The IS200/IS605 family transposase poses a mixed chemical problem. The site combines strand backbone, whose polar groups need hydrogen-bond partners when water is displaced, with hydrophobic side chains and scattered charges. A binder must accommodate them together.

Target sequence: MQPWEHSHQIKPAHEGGRQPPEKAMPQSYVNLIYHIVFSTKDRRPIITDAYRDRLHEYIGGVIRGQGSIALAINGMEDHVHVLAKLRQDKALSDVIRNLKASASGWIHDVFPKQQDFAWQNGYGAFTVSGSQIDVVRKYIADQAFHHQKRSFQDEFIALLRTNEIEFDERYLWK

Starting minibinder, 79 residues: MIVIIKLSKKAFLEAEFEVDDGVILKKLILHKKDGKKELLYEVDENGNFKHTEKQFAIAQIFFPIVFEKGMETFEKRNQ

Computed backbone of the complex, before any changes:
Amino acid sequence: MQPWEHSHQIKPAHEGGRQPPEKAMPQSYVNLIYHIVFSTKDRRPIITDAYRDRLHEYIGGVIRGQGSIALAINGMEDHVHVLAKLRQDKALSDVIRNLKASASGWIHDVFPKQQDFAWQNGYGAFTVSGSQIDVVRKYIADQAFHHQKRSFQDEFIALLRTNEIEFDERYLWK
Amino acid sequence: MIVIIKLSKKAFLEAEFEVDDGVILKKLILHKKDGKKELLYEVDENGNFKHTEKQFAIAQIFFPIVFEKGMETFEKRNQ
Repeated sequence: MQPWEHSHQIKPAHEGGRQPPEKAMPQSYVNLIYHIVFSTKDRRPIITDAYRDRLHEYIGGVIRGQGSIALAINGMEDHVHVLAKLRQDKALSDVIRNLKASASGWIHDVFPKQQDFAWQNGYGAFTVSGSQIDVVRKYIADQAFHHQKRSFQDEFIALLRTNEIEFDERYLWK
Repeated sequence: MIVIIKLSKKAFLEAEFEVDDGVILKKLILHKKDGKKELLYEVDENGNFKHTEKQFAIAQIFFPIVFEKGMETFEKRNQ
């Protein structure tokens, strides 16, 4: 048998079929890095400066407590950005559901005036290559400069112009 | 799930998402005014990236609007 003809191994011992359930030992080639974004219910601007940094620290703690790596966390009054390397045995939706539930519970317990705090259902995510971690980390860190919707829109337009991307402002914000 | 994000009358983004209690971007294509297409982002089922680092840098400019529109569409379809 030529080495290149079949990947279905003739050697039954190698196949072992199903790997045993393991606690947190991913394969060496697995690189599950995500840029994740989720928002407050109805984009309400309720993540105020008074507790935003503590919330971000709490979120990092939850991620690390699940055995994952928190690479960057930032955000504004109505959303959170997370860059994290997740364990192979954790589904992304389960991680985010747990994270959101833990964070909202913490907010309700610690901040009496935030009893109406809620997250919007769902999330957005991108898979990030290892070579792009620093670029995405810088992007997330720069969120502290986007504290007004108008300022964000102006910066976005400037980036489009700098990169010579065609646009018409009448369409961008609809 | 495919979401169209207009940039002008003739230029737009085409975003393909996997849906899983949220949206995970799988592919992003810029459709230019002259009809030309540019790949900005793509990851396949095996985790292989089909875009260059330069294309990703451009894609990152669009992340905010891509996340927003993807989430909007997800929410409308799940109401």

All structures and outcomes here were computed predictions, untested by experiment. Each candidate was made from, and compared with, the current lead, meaning the best design so far.

## Candidate 1: A11E+V23E

Given A11E+V23E, the binder was predicted to bind far worse, and it could not be placed reliably. Its loop residue Ala11 had only grazed target Glu166, while its Val23 had formed backbone hydrogen bonds with target Tyr123 and Ala125. Glutamate may have disturbed that strand pairing or repelled Glu166.

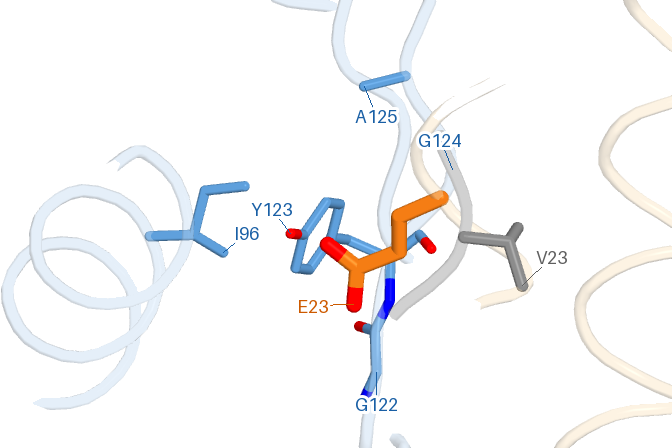
V23E laid onto the earlier pose, with the old side chain gray, the new one orange and target residues, including Tyr123 and Ala125, blue. Dashes in these pictures mark polar contacts in a single prediction; some don't hold up in repeat predictions, and the text doesn't count them.

## Candidate 2: M71L+E75D

With M71L+E75D, predicted binding suffered greatly, leaving no trustworthy pose. On the binder's helix, Met71 had rested against target Tyr123 and Gly124, and Glu75 against target Gln120. Both changes kept the chemical class but shortened the reach, which may have mattered at either position.

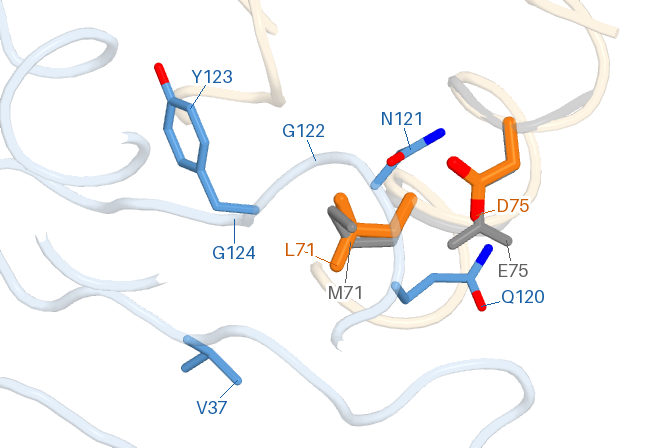
M71L+E75D overlaid on the earlier pose, near target Gln120, Tyr123 and Gly124.

## Candidate 3: L7V+P64D

Checked in silico, L7V+P64D looked like a large downgrade, with no dependable placement. Binder Leu7, in a loop, had hydrogen-bonded backbone to backbone with target Asp168, and the binder's helical Pro64 had nestled against target Tyr139 and Phe152. Burying a charge beside those rings was plausibly costly, though valine could also have contributed.

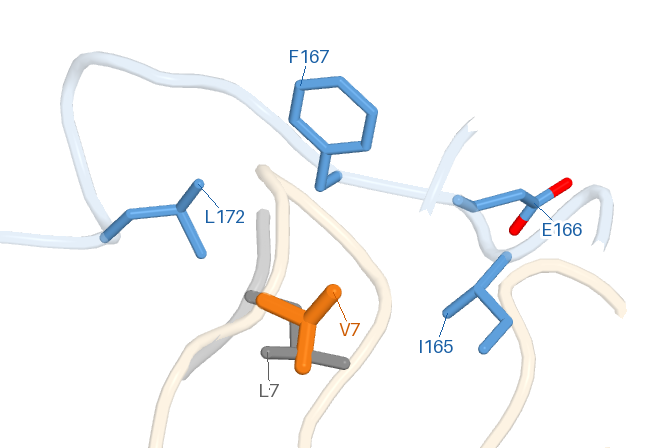
L7V laid onto the earlier pose, near target Phe167 and Leu172.

## Candidate 4: I24L+F63M

Once given I24L+F63M, the binder was expected to bind far better, and this became the current lead. In its third strand, Ile24 had touched target Leu92, whereas Leu24 met target Tyr34, Ala125 and Phe126. Branching farther from the backbone may have suited that surface. The binder's helical Met63 kept phenylalanine's contact with target Phe126. This comparison could not apportion the credit.

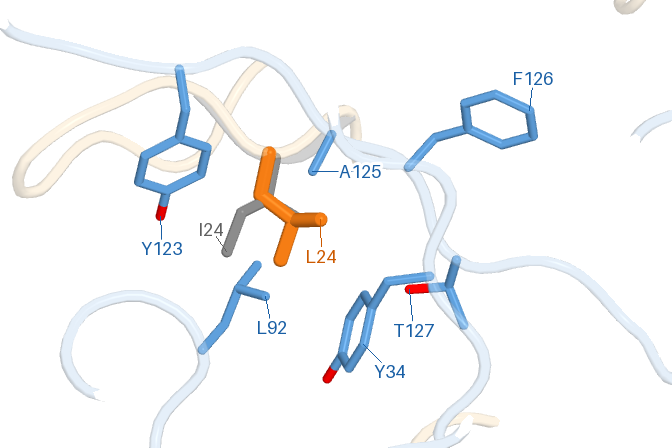
I24L among target Tyr34, Leu92, Ala125 and Phe126.

## Candidate 5: I61A

As for I61A, modelled binding suffered. The binder's helical Ile61 had touched target Phe156 and Leu159, but alanine reached only Leu159. The lost hydrophobic coverage probably outweighed gains elsewhere, including a salt bridge from binder Lys33 to target Glu166.

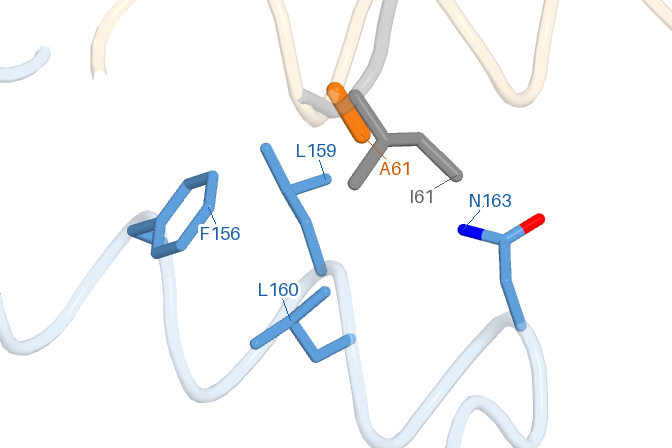
I61A beside target Phe156 and Leu159.

## Candidate 6: L24F

In computation, L24F looked like a severe downgrade. Binder Leu24 had fitted against target Tyr34, Ala125 and Phe126, but phenylalanine yielded no reliable pose. Its rigid ring was probably too bulky beside the paired strands, despite being hydrophobic.

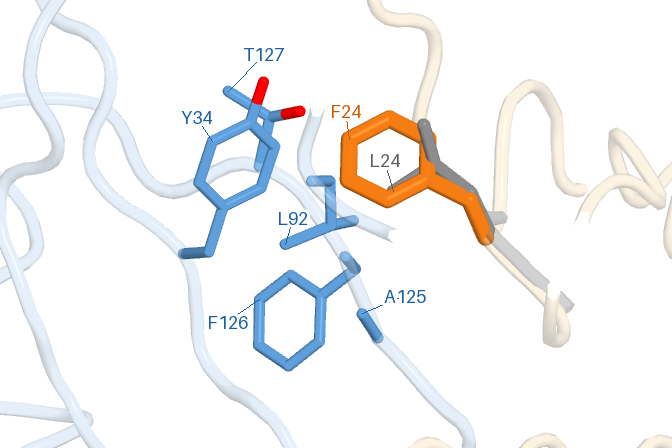
L24F overlaid on the earlier pose, near target Tyr34, Ala125 and Phe126.

## Candidate 7: K6Y

Given K6Y, the binder was predicted to bind better, and the change was carried forward. Both residues at this position in its first strand lay against target Tyr171, and an aromatic ring may have offered a broader packing face than lysine's flexible chain. The gain came even though binder Ile61 lost contact with target Phe156 and Leu159.

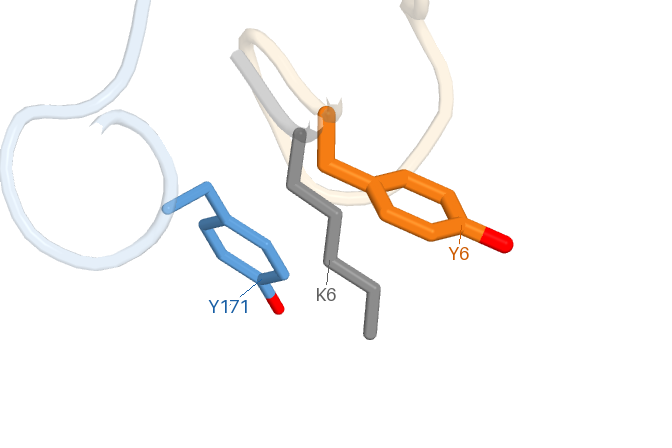
K6Y beside target Tyr171.

## Candidate 8: P64K

With P64K, computed binding fell sharply, and placement became uncertain. Binder Pro64 had presented a compact, nonpolar ring to target Tyr139 and Phe152. Candidates with either charge here had now fared badly, suggesting a preference for something small and neutral.

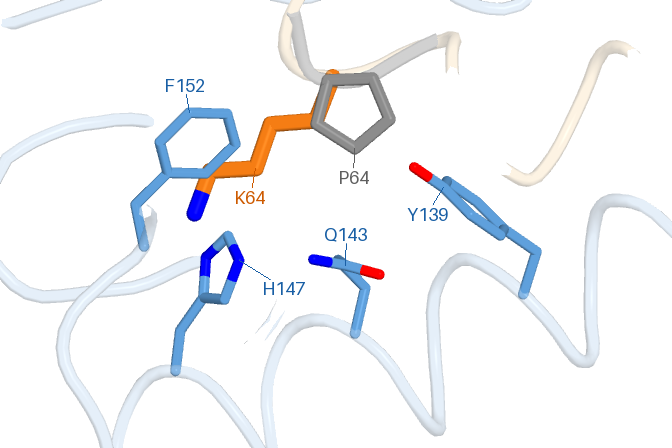
P64K laid onto the earlier pose, near target Tyr139 and Phe152.

## Candidate 9: M63D

Modelled next, M63D looked like a large downgrade. Aspartate on the binder's helix kept methionine's contact with target Phe126 and also touched target Tyr139. The contacts alone did not explain the loss, but stripping water from a carboxylate between aromatic rings was probably expensive.

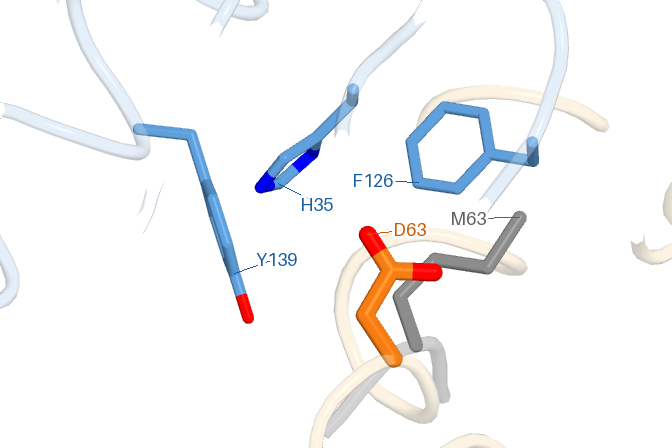
M63D near target His35, Phe126 and Tyr139.

## Candidate 10: L24I

On receiving L24I, the binder was expected to bind worse. The restored isoleucine met target Leu92 and Tyr123 instead of Tyr34, Ala125 and Phe126, and binder Leu25 also lost Phe126. This reversal isolated position 24, supporting a contribution from leucine in candidate 4: isomers need not pack alike.

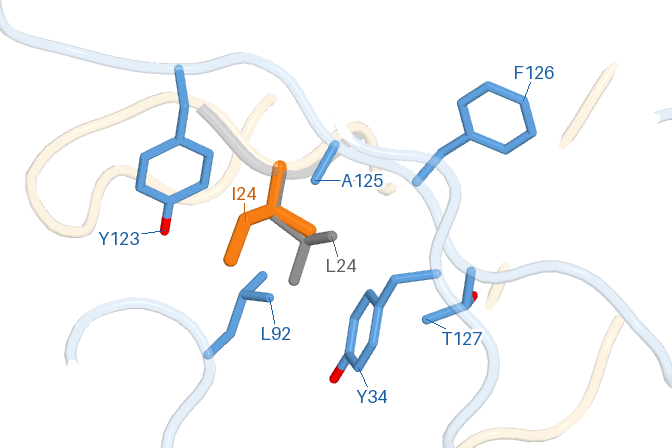
L24I among target Tyr34, Leu92, Tyr123 and Phe126.

## Candidate 11: D20F+F62W

For D20F+F62W, predicted binding suffered heavily, with no credible pose. Binder Asp20, in a loop, had only brushed target Ser93 and Tyr123, while the binder's helical Phe62 had sat against target Phe156, Leu160 and Ile165. Tryptophan may have crowded that patch, though the loop change could share the blame.

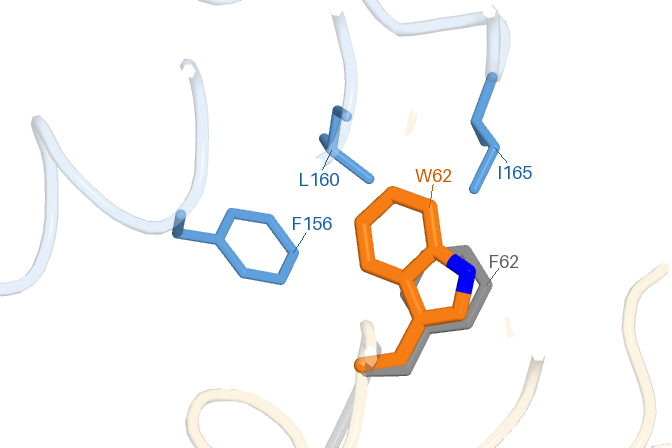
F62W overlaid on the earlier pose, against target Phe156, Leu160 and Ile165.

## Candidate 12: Y41G+E53A

Checked in silico, Y41G+E53A looked like a major downgrade. Tyr41, in the binder's fourth strand, had touched target Phe126 and hydrogen-bonded to the backbone of target Thr127. Binder Glu53, on the helix, had hydrogen-bonded to target Ser131. Neither replacement held a steady contact, and new backbone bonds from binder Gly47 and Phe49 to Thr127 apparently did not compensate.

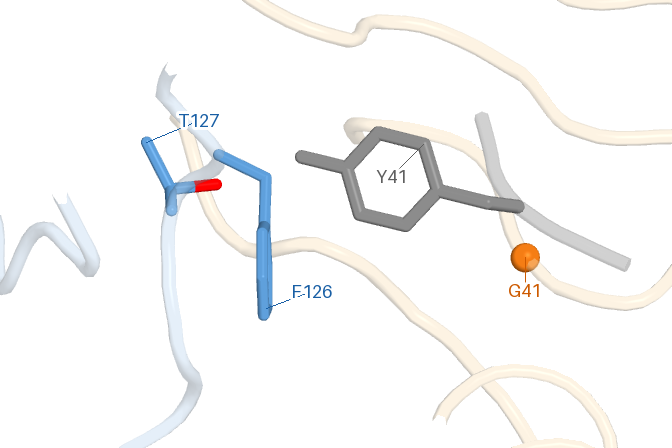
Y41G beside target Phe126 and Thr127.

## Candidate 13: K9E+F67M

Given K9E+F67M, the binder was predicted to bind better, and both changes entered the current lead. Its loop position 9 only skimmed target Tyr171, before and after. Its helical Met67 kept target Gly124, Ala125 and Phe126 but gave up His35 and Val37, while binder Ile61 regained target Leu159. Flexible methionine may have eased the helix's fit, or the charge reversal may have helped; the contacts did not settle it.

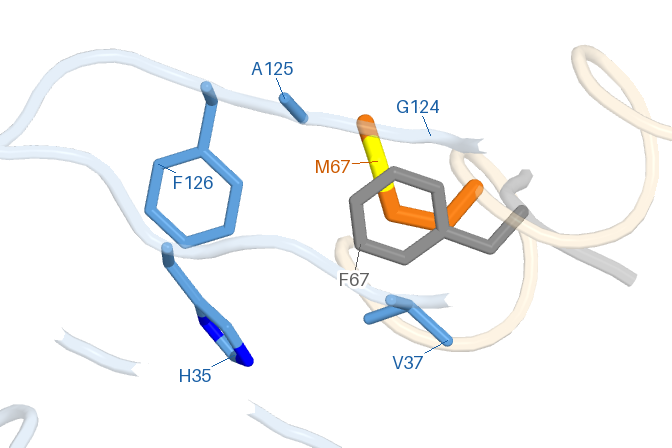
F67M near target His35, Val37, Gly124, Ala125 and Phe126.

## Candidate 14: L25Y+F56H

With L25Y+F56H, modelled binding deteriorated greatly, and no reliable pose emerged. Binder Leu25 had paired with the backbone of target Ala125 and touched Phe126. The binder's helical Phe56 had covered target Phe126, Gln132 and Val136. Both changes brought polar groups toward Phe126, perhaps disrupting the hydrophobic cluster around it.

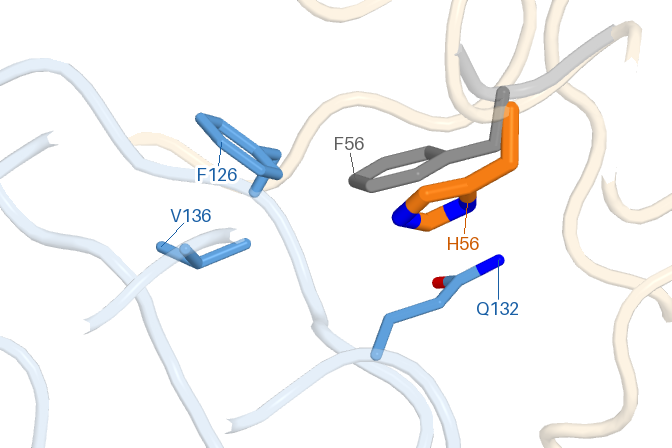
F56H laid onto the earlier pose, near target Phe126, Gln132 and Val136.

## Candidate 15: K69Q+M71L

By computation, K69Q+M71L looked like a downgrade. The binder's helical Lys69 had hydrogen-bonded to the backbone of target Lys174, whereas glutamine found no lasting partner. Binder Leu71 retained target Tyr123 and Gly124, but binder Phe74 lost target Asn121. The missing bond may have mattered, although M71L had now appeared in two losing pairs.

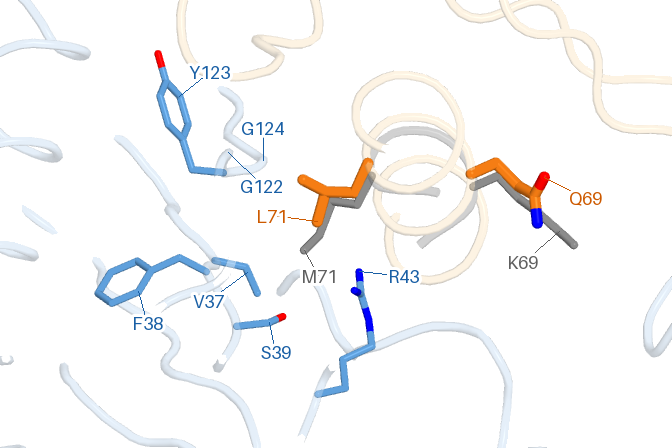
K69Q+M71L with target Val37, Arg43, Tyr123 and Gly124.

## Candidate 16: D20A+F62H

Given D20A+F62H, the binder was expected to bind far worse, and its placement was unresolved. Its Asp20 had hydrogen-bonded to target Ser93, which alanine's side chain cannot do. Histidine, smaller and more polar than binder Phe62, probably suited target Phe156, Leu160 and Ile165 poorly. Either change could have been responsible.

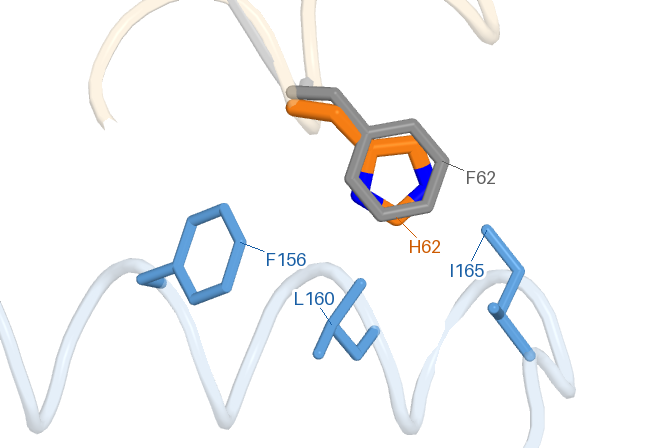
F62H overlaid on the earlier pose, against target Phe156, Leu160 and Ile165.

## What the predictions favored

Candidate 13 ranked best overall, carrying K6Y+K9E+I24L+F63M+F67M. It had a confidently modelled interface and was predicted to bind far better than the start.

Final sequence: MIVIIYLSEKAFLEAEFEVDDGVLLKKLILHKKDGKKELLYEVDENGNFKHTEKQFAIAQIFMPIVMEKGMETFEKRNQ

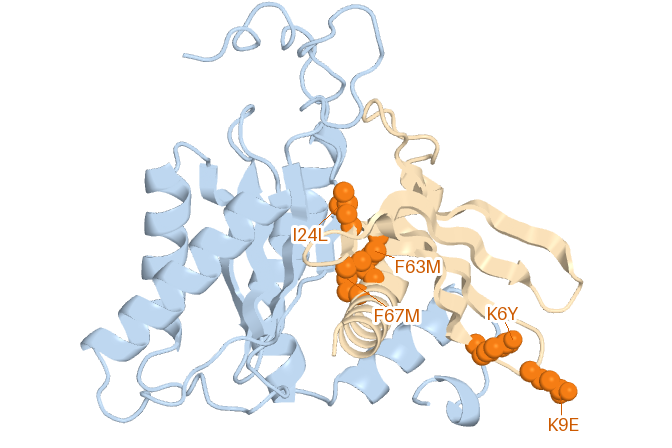
The final complex, with the target pale blue, the binder pale orange and side chains differing from the start as orange spheres.

The predictions favored a binder strand pairing through Val23 and Leu25 with target Tyr123 and Ala125, with leucine at binder position 24 preferred to isoleucine or phenylalanine. Binder Leu24, Leu25, Tyr41, Phe56, Met63 and Met67 surrounded target Phe126 with largely nonpolar surface. Against the target's helices, the preferred binder offered aliphatic Ile61, aromatic Phe62 and compact Pro64. At the edges, it set Tyr6 against target Tyr171 and kept Met71 for packing and Asp20, Lys69 and Glu75 for polar bonds, although those four were changed only in pairs.

The predictions argued most directly against aspartate at binder position 63, lysine at 64, an aromatic ring at 24 and trimming 61 to alanine. Paired changes also cautioned against charging position 23, stripping 41 and 53, adding polarity at 25 and 56, or making 62 larger or more polar.